The target is histone H1 from Orbiliaceae, possibly a single domain of it: MKTATEEEYLALVKKSLEDDGRSRWTISTWVKEKLQEEGKYLGLIHDKRIKAVLKQGVESGELVRPNGPLGYIYLNTDPLISSK

The starting binder is an antibody Fv, its residues marked VH or VL and numbered sequentially along each chain: VH: EVQLLESGGGLVQPGGSLRLSCAASGFTEIILESSWVRQAPGKGLEWVSSIRWRGSSTYYADSVKGRFTISRDNSKNTLYLQMNSLRAEDTAVYYCARDLLNREDLNGVKTVWGQGTTVTVSS VL: QAVLTQPASLSASPGASASLTCTLRSGIDVGDYAIYWYQQKPGSPPQYLLRYESDSDKQQGSGVPSRFSGSKDASANAGILLISGLQSEDEADYYCMIDHRDKKVFGGGTKLTVL

In silico complex, binder last:
């Protein structure tokens, strides 16, 4: 049974953020549902993959976590984040 | 300077209702999320509810789900908490908090807290 | 079992350091969470101090002195707030918080006394 790659996880994470920023938990649920539809969900690795991809995206600058006590994650291209 | 003003607290009997408001003034920042956090007398902090300022996402603590409704009026920069079926354990100071993105520093977010409004549920 | 456990009180002398712990219950791993810290003085609303997830993913709250810092102790399954160079103004209640399954969960708070 094939599991989703880190690249597939990052793509799904980004897709989940196209409408608004989300918490890690909401991102995780959204990605889980898409992977289940594709038959690629493996619960044993899911949380580790989400954590790794979010860390990678923030480090690379593709994802942004604005400073705040309940900070959500956004695409760096989100109009609220990148607006002028 | 950003100011948050809560209102709507008071004394109410069990089973009653109150509507809290939190009006914001003195800012041009973007609101990302707004929350209610309560503190019972002599007790710690308890998160109650949050609302995303964009879209329709709302979140509730289990202790209030189905009884409380968080909402907003973006044209007035005002946050609301409709509290129904109030119980003695809802007695607390209710704080509003807002995460604001500074338009002049788009990487800067600040959180502003109000001074609180007191709700007392007593027969 | 409470999701977050904090000692009820802690005392330390001016100029010393205080290490405030926030322990996650069995079954959830501190390594998976950002730990948020708040200070509350009597009669005032809480104020955000800082967030710590890792040394490469942390934030200091605006205007919060650098003598406040966060860390984790994985063997104790705990977040740590370190306050060095204690001043009398640091006497306050301190709360930790995590976002656990889209619910914000506060610890019970620690009353820090500076004597």
């Amino acid at each position: 049974m094939k599991t989703a790659t880190e690249e597939e996880y990052l793509a799904l994470v980004k897709k989940s953020l196209e409408d608004d920023g989300r918490s890690r938990w909401t991102i995780s649920t959204w990605v889980k549902e898409k992977l289940q539809e594709e038959g690629k969900y493996l619960g044993l690795i899911h949380d580790k993959r989400i954590k790794a991809v979010l860390k990678q995206g923030v480090e690379s600058g593709e994802l942004v976590r604005p400073n705040g006590p309940l900070g959500y994650i956004y695409l760096n291209t989100d109009p609220l984040i990148s607006s002028k | 300077e950003v100011q948050l003003l809560e209102s709507g607290g008071g004394l109410v009997q069990p089973g009653g209702s109150l509507r809290l408001s939190c009006a914001a003034s003195g800012f041009t920042e973007i609101i990302l999320e707004s929350s209610w956090v309560r503190q019972a007398p002599g007790k710690g902090l308890e998160w109650v509810s949050s609302i995303r300022w964009r879209g329709s996402s709302t979140y509730y603590a289990d202790s209030v789900k189905g009884r409380f409704t968080i909402s907003r009026d973006n044209s007035k920069n005002t946050l609301y908490l409709q509290m129904n079926s109030l119980r003695a354990e809802d007695t607390a100071v209710y704080y509003c908090a807002r995460d604001l993105l500074n338009r002049e520093d788009l990487n800067g977010v600040k959180t502003v807290w109000g001074q609180g409004t007191t709700v007392t549920v007593s027969s | 079992q409470a999701v977050l456990t904090q000692p009820a009180s802690l005392s330390a002398s001016p100029g010393a350091s205080a290490s405030l712990t926030c322990t996650l219950r069995s079954g959830i791993d501190v390594g998976d969470y950002a730990i948020y810290w708040y200070q509350q003085k009597p009669g005032s609303p809480p104020q955000y101090l800082l967030r710590y997830e890792s040394d490469s993913d942390k934030q200091q709250g605006s205007g919060v002195p650098s003598r406040f810092s966060g860390s984790k102790d994985a063997s104790a399954n705990a977040g740590i707030l370190l306050i060095s160079g204690l001043q009398s103004e640091d006497e306050a209640d301190y709360y930790c918080m995590i976002d656990h399954r889209d619910k914000k969960v506060f610890g019970g708070g620690t009353k820090l006394t500076v004597l």

All structures and binding outcomes here are computational predictions from a model, not measured results.

What does isoleucine in place of VH Leu32 do? The model finds this variant more likely to bind, and the swap is kept. In CDR-H1, leucine rests against the target's Pro66, whereas isoleucine meets Tyr72. VH Val109 also gains a backbone hydrogen bond with target Asn67. Leucine and isoleucine are both hydrophobic and equal in size, so shape probably makes the difference.

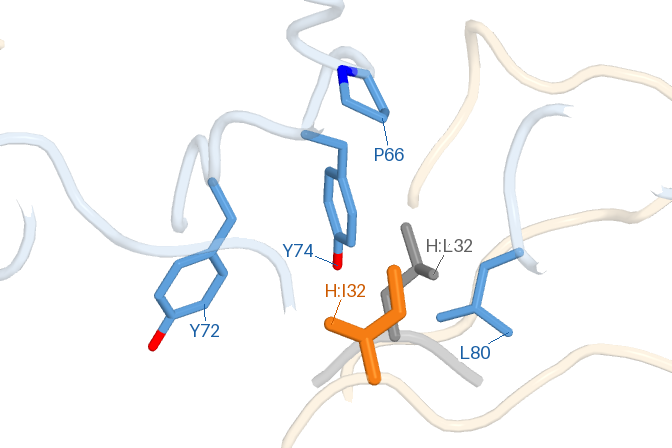
Isoleucine in place of VH Leu32 near target Pro66 and Tyr72, with the old side chain gray, the new one orange and target residues blue. Only one of the repeated predictions is pictured each time, with dashes for its possible hydrogen bonds; the description keeps to bonds found in a majority of the models.

How does phenylalanine fare in place of VH Arg52? Predicted binding becomes less likely, so arginine stays. This CDR-H2 residue forms a salt bridge with target Asp20 and hydrogen bonds to Tyr74 and the Gly21 backbone. Phenylalanine only lies against Gly21 and Tyr72, and VH Glu33 loses its hold on Tyr72. The ring seems to cost polar bonds without bringing replacements.

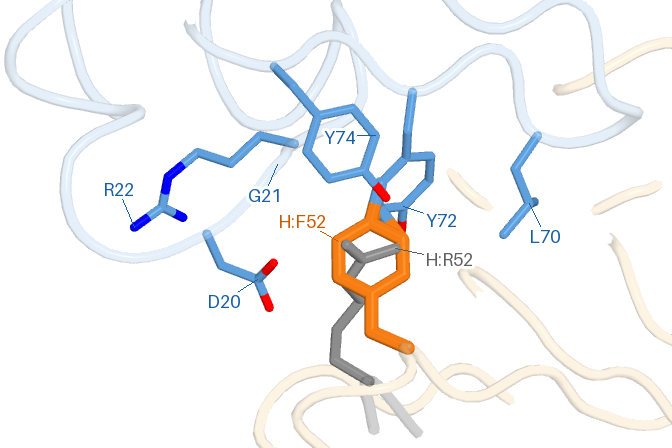
Phenylalanine in place of VH Arg52, with target Asp20, Gly21, Tyr72 and Tyr74.

What about glutamine in place of VH Glu33, with glutamates in place of VL His100 and VL Arg101? This variant is far less likely to bind, by the model, and is dropped. Beforehand, VH Glu33 in CDR-H1 hydrogen-bonds to target Tyr72, while the two CDR-L3 residues only graze Trp25. Afterward the binder cannot be placed reliably, so there are no new contacts to explain the result, and no single swap can be blamed.

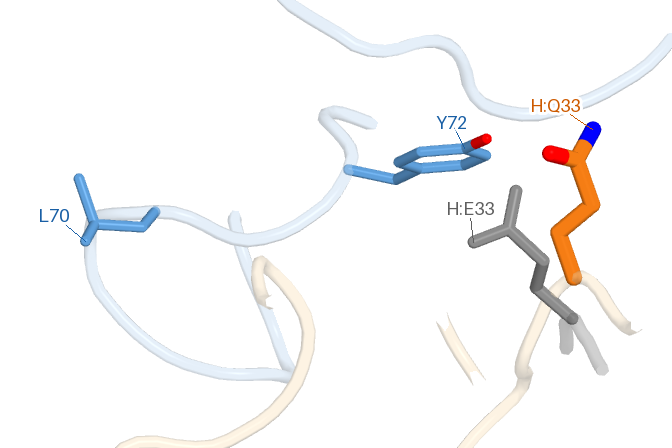
Glutamine in place of VH Glu33, with target Leu70 and Tyr72.

What follows from asparagine in place of VL Asp102? The model rates binding less likely, and aspartate remains. From CDR-L3, it hydrogen-bonds to target Ser23 and Thr26 and leans on Trp25, whereas asparagine makes only faint contact. The two are similar in shape, which suggests that the charged group better suits these hydroxyls near the start of a target helix.

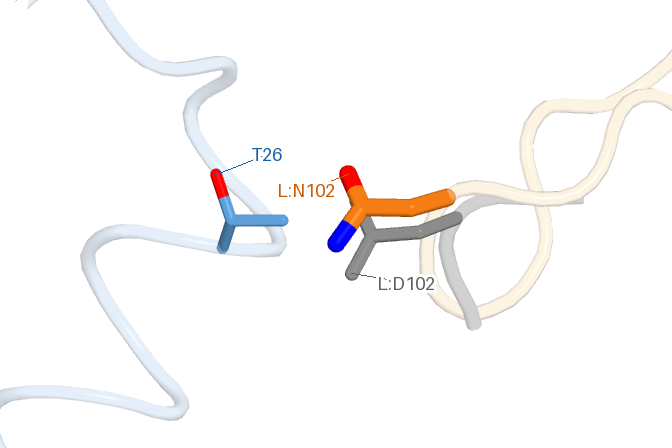
Asparagine in place of VL Asp102 near target Thr26, with the old binder laid onto the new pose.

And tyrosine in place of VL Asp99? Binding is far less likely in the model, so the swap is discarded. The backbone of this CDR-L3 aspartate hydrogen-bonds to target Trp25. With tyrosine, no dependable arrangement of the complex emerges. A bulky ring might disturb the loop, but that is a guess.

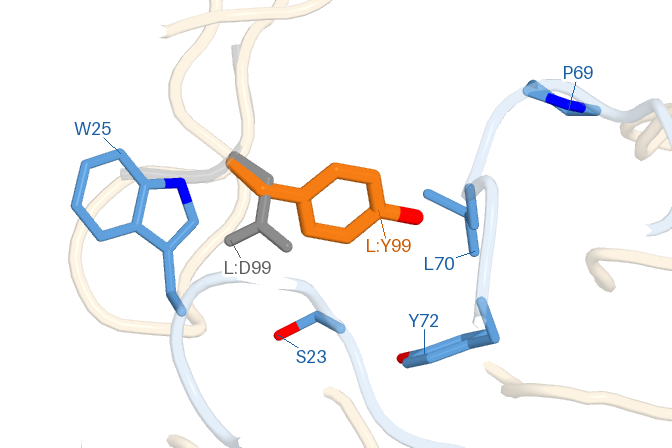
Tyrosine in place of VL Asp99, laid onto the earlier design's pose near target Ser23, Trp25 and Leu70.

What happens with glycine in place of VH Arg52, alanine in place of VH Trp53 and glutamate in place of VL Arg101? By the model, the variant is more likely to bind, and all three swaps carry forward. The bonds of VH Arg52 disappear, but VH Ala53 touches target Tyr74 and bonds to Asp20 through its backbone, where tryptophan had no steady contact. VH Arg54 trades its salt bridge with Asp20 for a backbone hydrogen bond. VL position 101 still only brushes target Trp25. Smaller side chains may let the CDR-H2 backbone approach the acidic loop, although no swap is tested alone.

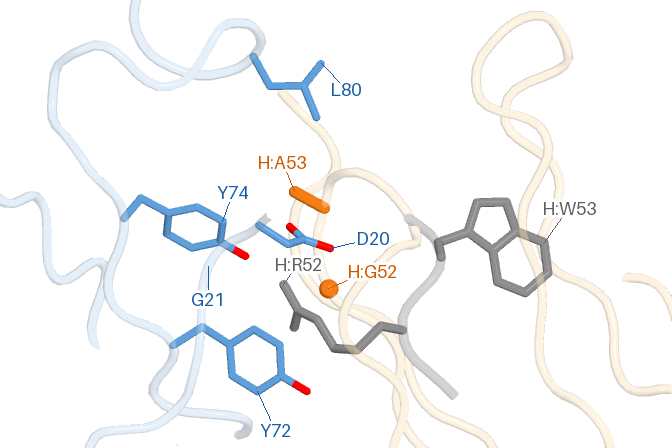
Glycine and alanine in place of VH Arg52 and VH Trp53, with target Asp20, Tyr72 and Tyr74.

How does VH respond to phenylalanine in place of Ser50, tyrosine in place of Gly52 and lysine in place of Tyr59? These CDR-H2 swaps make modelled binding less likely, and none is kept. VH Tyr52 reaches target Arg22, Thr26 and Tyr72, but VH Lys59 gives up a hydrogen bond to Thr26, and VH Gly55 loses its backbone bond to Asp20. VH position 50 hardly meets Tyr72 either way. The added bulk may unsettle the loop.

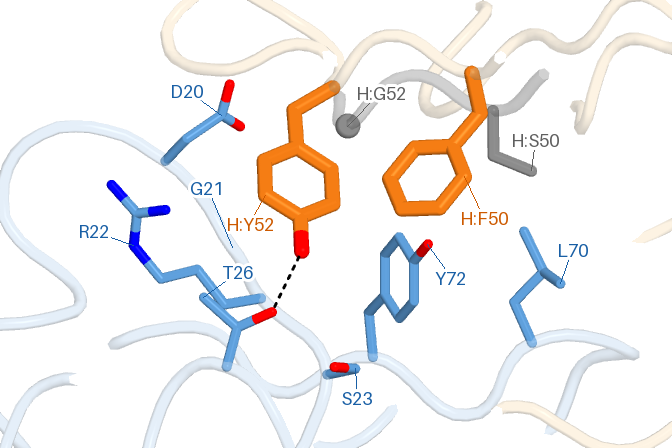
Tyrosine and phenylalanine in place of VH Gly52 and VH Ser50, with target Arg22, Thr26 and Tyr72.

What does tyrosine in place of VL Glu53 bring? The variant is predicted to be more likely to bind and becomes the best design so far. This CDR-L2 position exchanges salt bridges with target Arg24 and Arg65 for contact with Pro69. The binder shifts, and VH Glu33 gains a hydrogen bond to target Asn67, while the VH Ala53 backbone gains one to Tyr74. Aromatic rings sit well against proline, though the repositioning may matter as much.

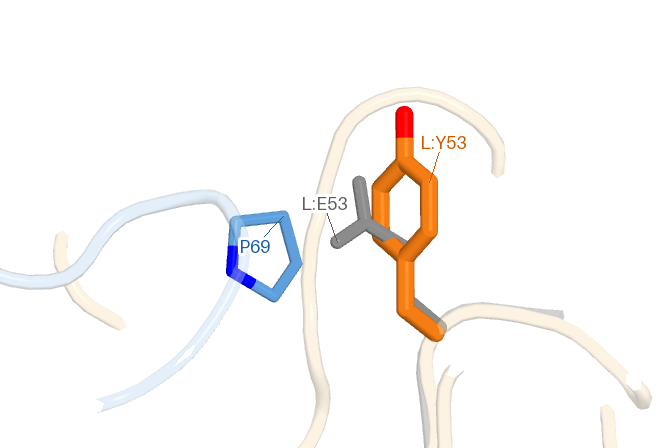
Tyrosine in place of VL Glu53 near target Pro69, with the old binder laid onto the new pose.

What about aspartate in place of VH Ser56? The model makes this variant far less likely to bind, so serine stays. Both residues lie against target Asp19 and Asp20 and bond to Asp20 through the CDR-H2 backbone. Aspartate, however, puts a negative charge beside Asp19, and repulsion is the likely cost.

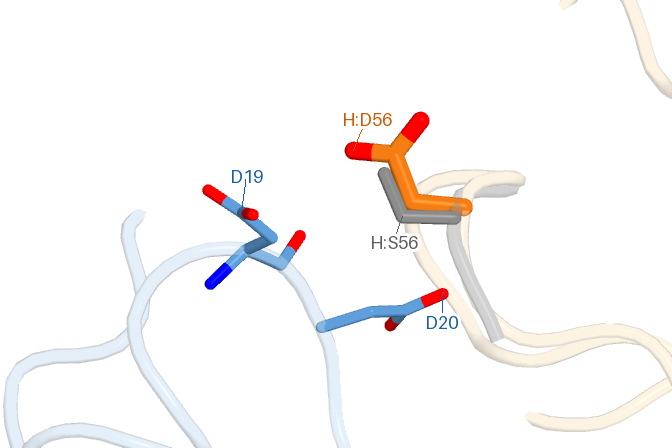
Aspartate in place of VH Ser56, with target Asp19 and Asp20.

What comes of tyrosines in place of VH Ile30 and VL Arg51, plus isoleucine in place of VL Asp102? Computed binding is far less likely, and all three are dropped. In CDR-H1, VH position 30 leaves target Leu80 for Lys84. The framework residue VL Tyr51 settles on target Pro69, and VL Ile102 on Trp25, where their predecessors made little contact. The binder moves, and VH Tyr59 loses its grip on target Ser23. The swaps' separate effects cannot be told apart.

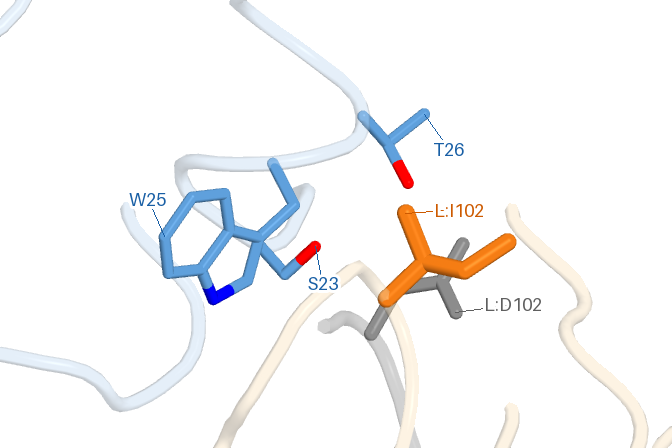
Isoleucine in place of VL Asp102, with target Ser23, Trp25 and Thr26.

How does tyrosine fare in place of VL Asp102? It leaves the design far less likely to bind, by the model, and is not kept. Aspartate by now only skims the target, whereas tyrosine reaches along the target helix to Thr26, Thr29, Trp30 and Glu33. The binder shifts, parting VH Ile32 from target Pro66 and breaking the bond from VH Glu33 to Asn67. The new contacts appear to come at the expense of more useful ones.

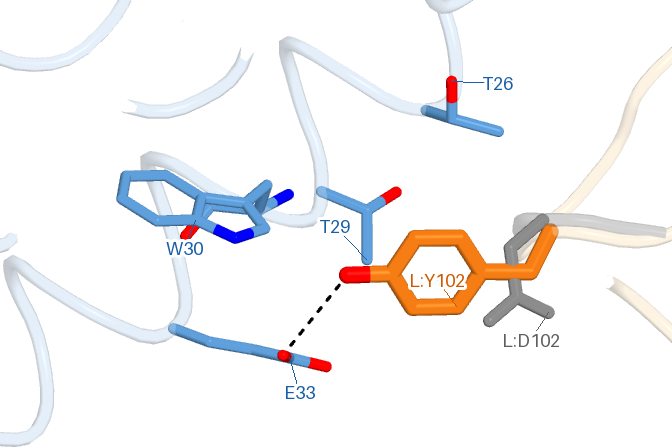
Tyrosine in place of VL Asp102 near target Thr26, Thr29, Trp30 and Glu33, with the old binder laid onto the new pose.

And methionine in place of VH Leu101? The model finds binding about as likely as before, so leucine stays. Both touch target Pro66 from CDR-H3. Methionine also reaches Ile81, but VH Arg54 loses contact with target Leu80, and the changes may cancel.

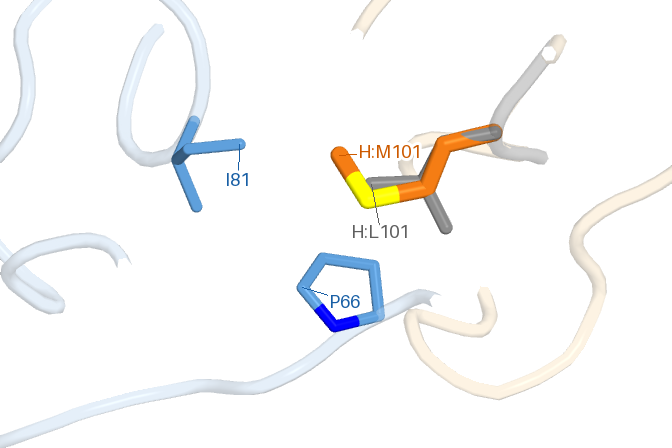
Methionine in place of VH Leu101, with target Pro66 and Ile81.

What does phenylalanine in place of VL Tyr53 do? The predicted chance of binding is essentially unchanged, and tyrosine is retained. Either ring rests on target Pro69, which suggests that the hydroxyl adds little.

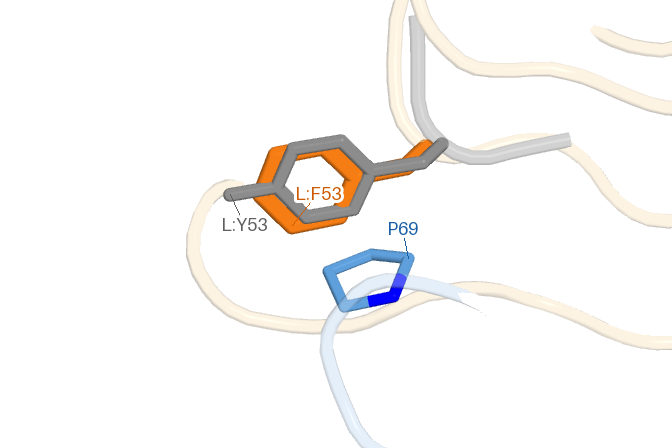
Phenylalanine in place of VL Tyr53, with target Pro69.

What happens with lysine in place of VH Arg103? By the model, this variant is about as likely to bind as the best design so far, which stands. The CDR-H3 arginine scarcely reaches target Leu80 and Ser83, while lysine hydrogen-bonds to the backbones of Ile81 and Ser83. Bonds so near the end of the target chain may be worth little if that end is mobile.

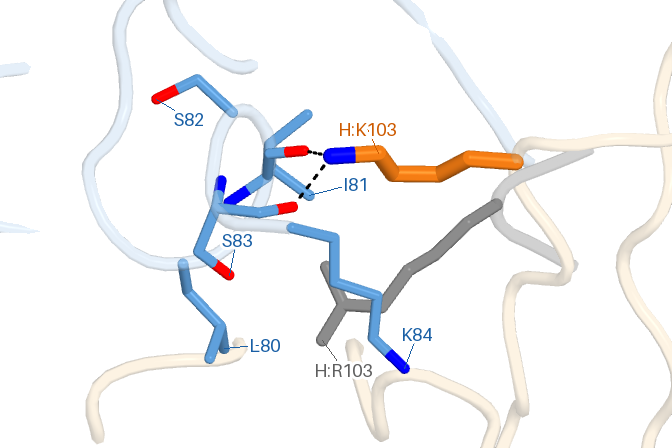
Lysine in place of VH Arg103, with target Leu80, Ile81 and Ser83.

What about phenylalanine in place of VH Ser50 on its own? Binding becomes far less likely in the model, and serine remains. The ring presses on target Tyr72, which serine hardly touches, but hydrogen bonds vanish between VH Glu33 and target Tyr72, VH Ala53 and target Tyr74, and VH Ser57 and target Asp20. Bulk here probably pries the neighboring polar contacts apart.

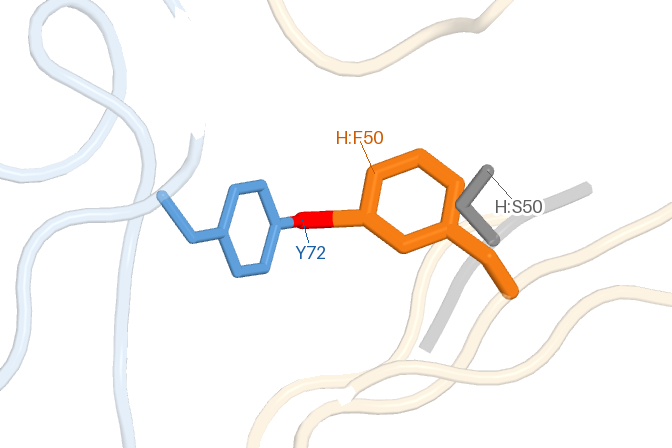
Phenylalanine in place of VH Ser50, with target Tyr72.

How does glycine fare in place of VH Ser57? The model judges it less likely to bind, so it is set aside. Glycine preserves the CDR-H2 backbone bond to target Asp20 but loses serine's side-chain bonds to Asp20 and the Gly21 backbone, along with its contact with Arg22. The missing hydroxyl, and perhaps a floppier loop, would account for the drop.

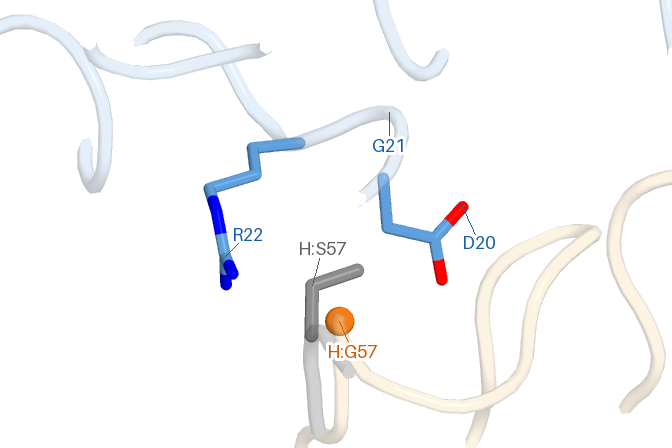
Glycine in place of VH Ser57, with target Asp20, Gly21 and Arg22.

The best design overall carries Ile32, Gly52 and Ala53 in VH, and Tyr53 and Glu101 in VL. By the model it is far more likely to bind than the starting design, though confidence in its interface is moderate. Its sequence is: VH: EVQLLESGGGLVQPGGSLRLSCAASGFTEIIIESSWVRQAPGKGLEWVSSIGARGSSTYYADSVKGRFTISRDNSKNTLYLQMNSLRAEDTAVYYCARDLLNREDLNGVKTVWGQGTTVTVSS VL: QAVLTQPASLSASPGASASLTCTLRSGIDVGDYAIYWYQQKPGSPPQYLLRYYSDSDKQQGSGVPSRFSGSKDASANAGILLISGLQSEDEADYYCMIDHEDKKVFGGGTKLTVL

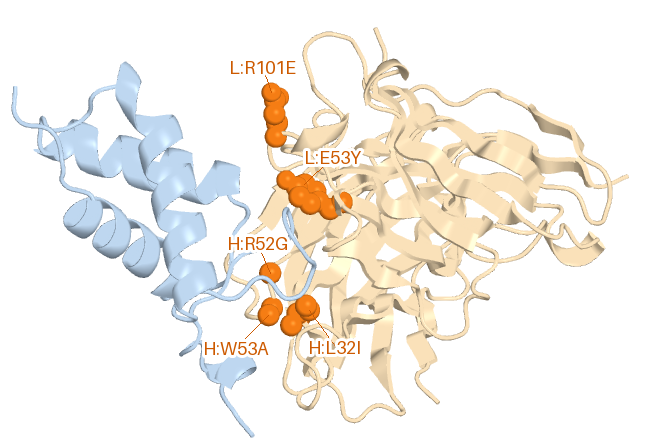
The whole final complex, with the target pale blue, the binder pale orange and side chains that differ from the start as orange spheres.

Against this target, the predictions favor a CDR-H2 whose backbone, from VH Ala53 to VH Ser57, hydrogen-bonds to target Asp20. That arrangement goes with small residues at VH positions 50, 52 and 53, serines at 56 and 57, and VH Arg54 pairing with target Asp78. VH Glu33 supplies hydrogen bonds to target Asn67, Tyr72 and Tyr74. Hydrophobic side chains cover the target's nonpolar spots: VH Ile30 on Leu80, VH Ile32 and either leucine or methionine at VH 101 on Pro66, and an aromatic ring at VL 53 on Pro69.

The predictions disfavor a negative charge beside target Asp19, aromatic rings at VH 50 or 52, and the replacements tried for VL Asp99 and VL Asp102. Above all, they discourage bulky swaps that gain a local contact while disrupting the hydrogen bonds around target Asp20, Asn67, Tyr72 and Tyr74.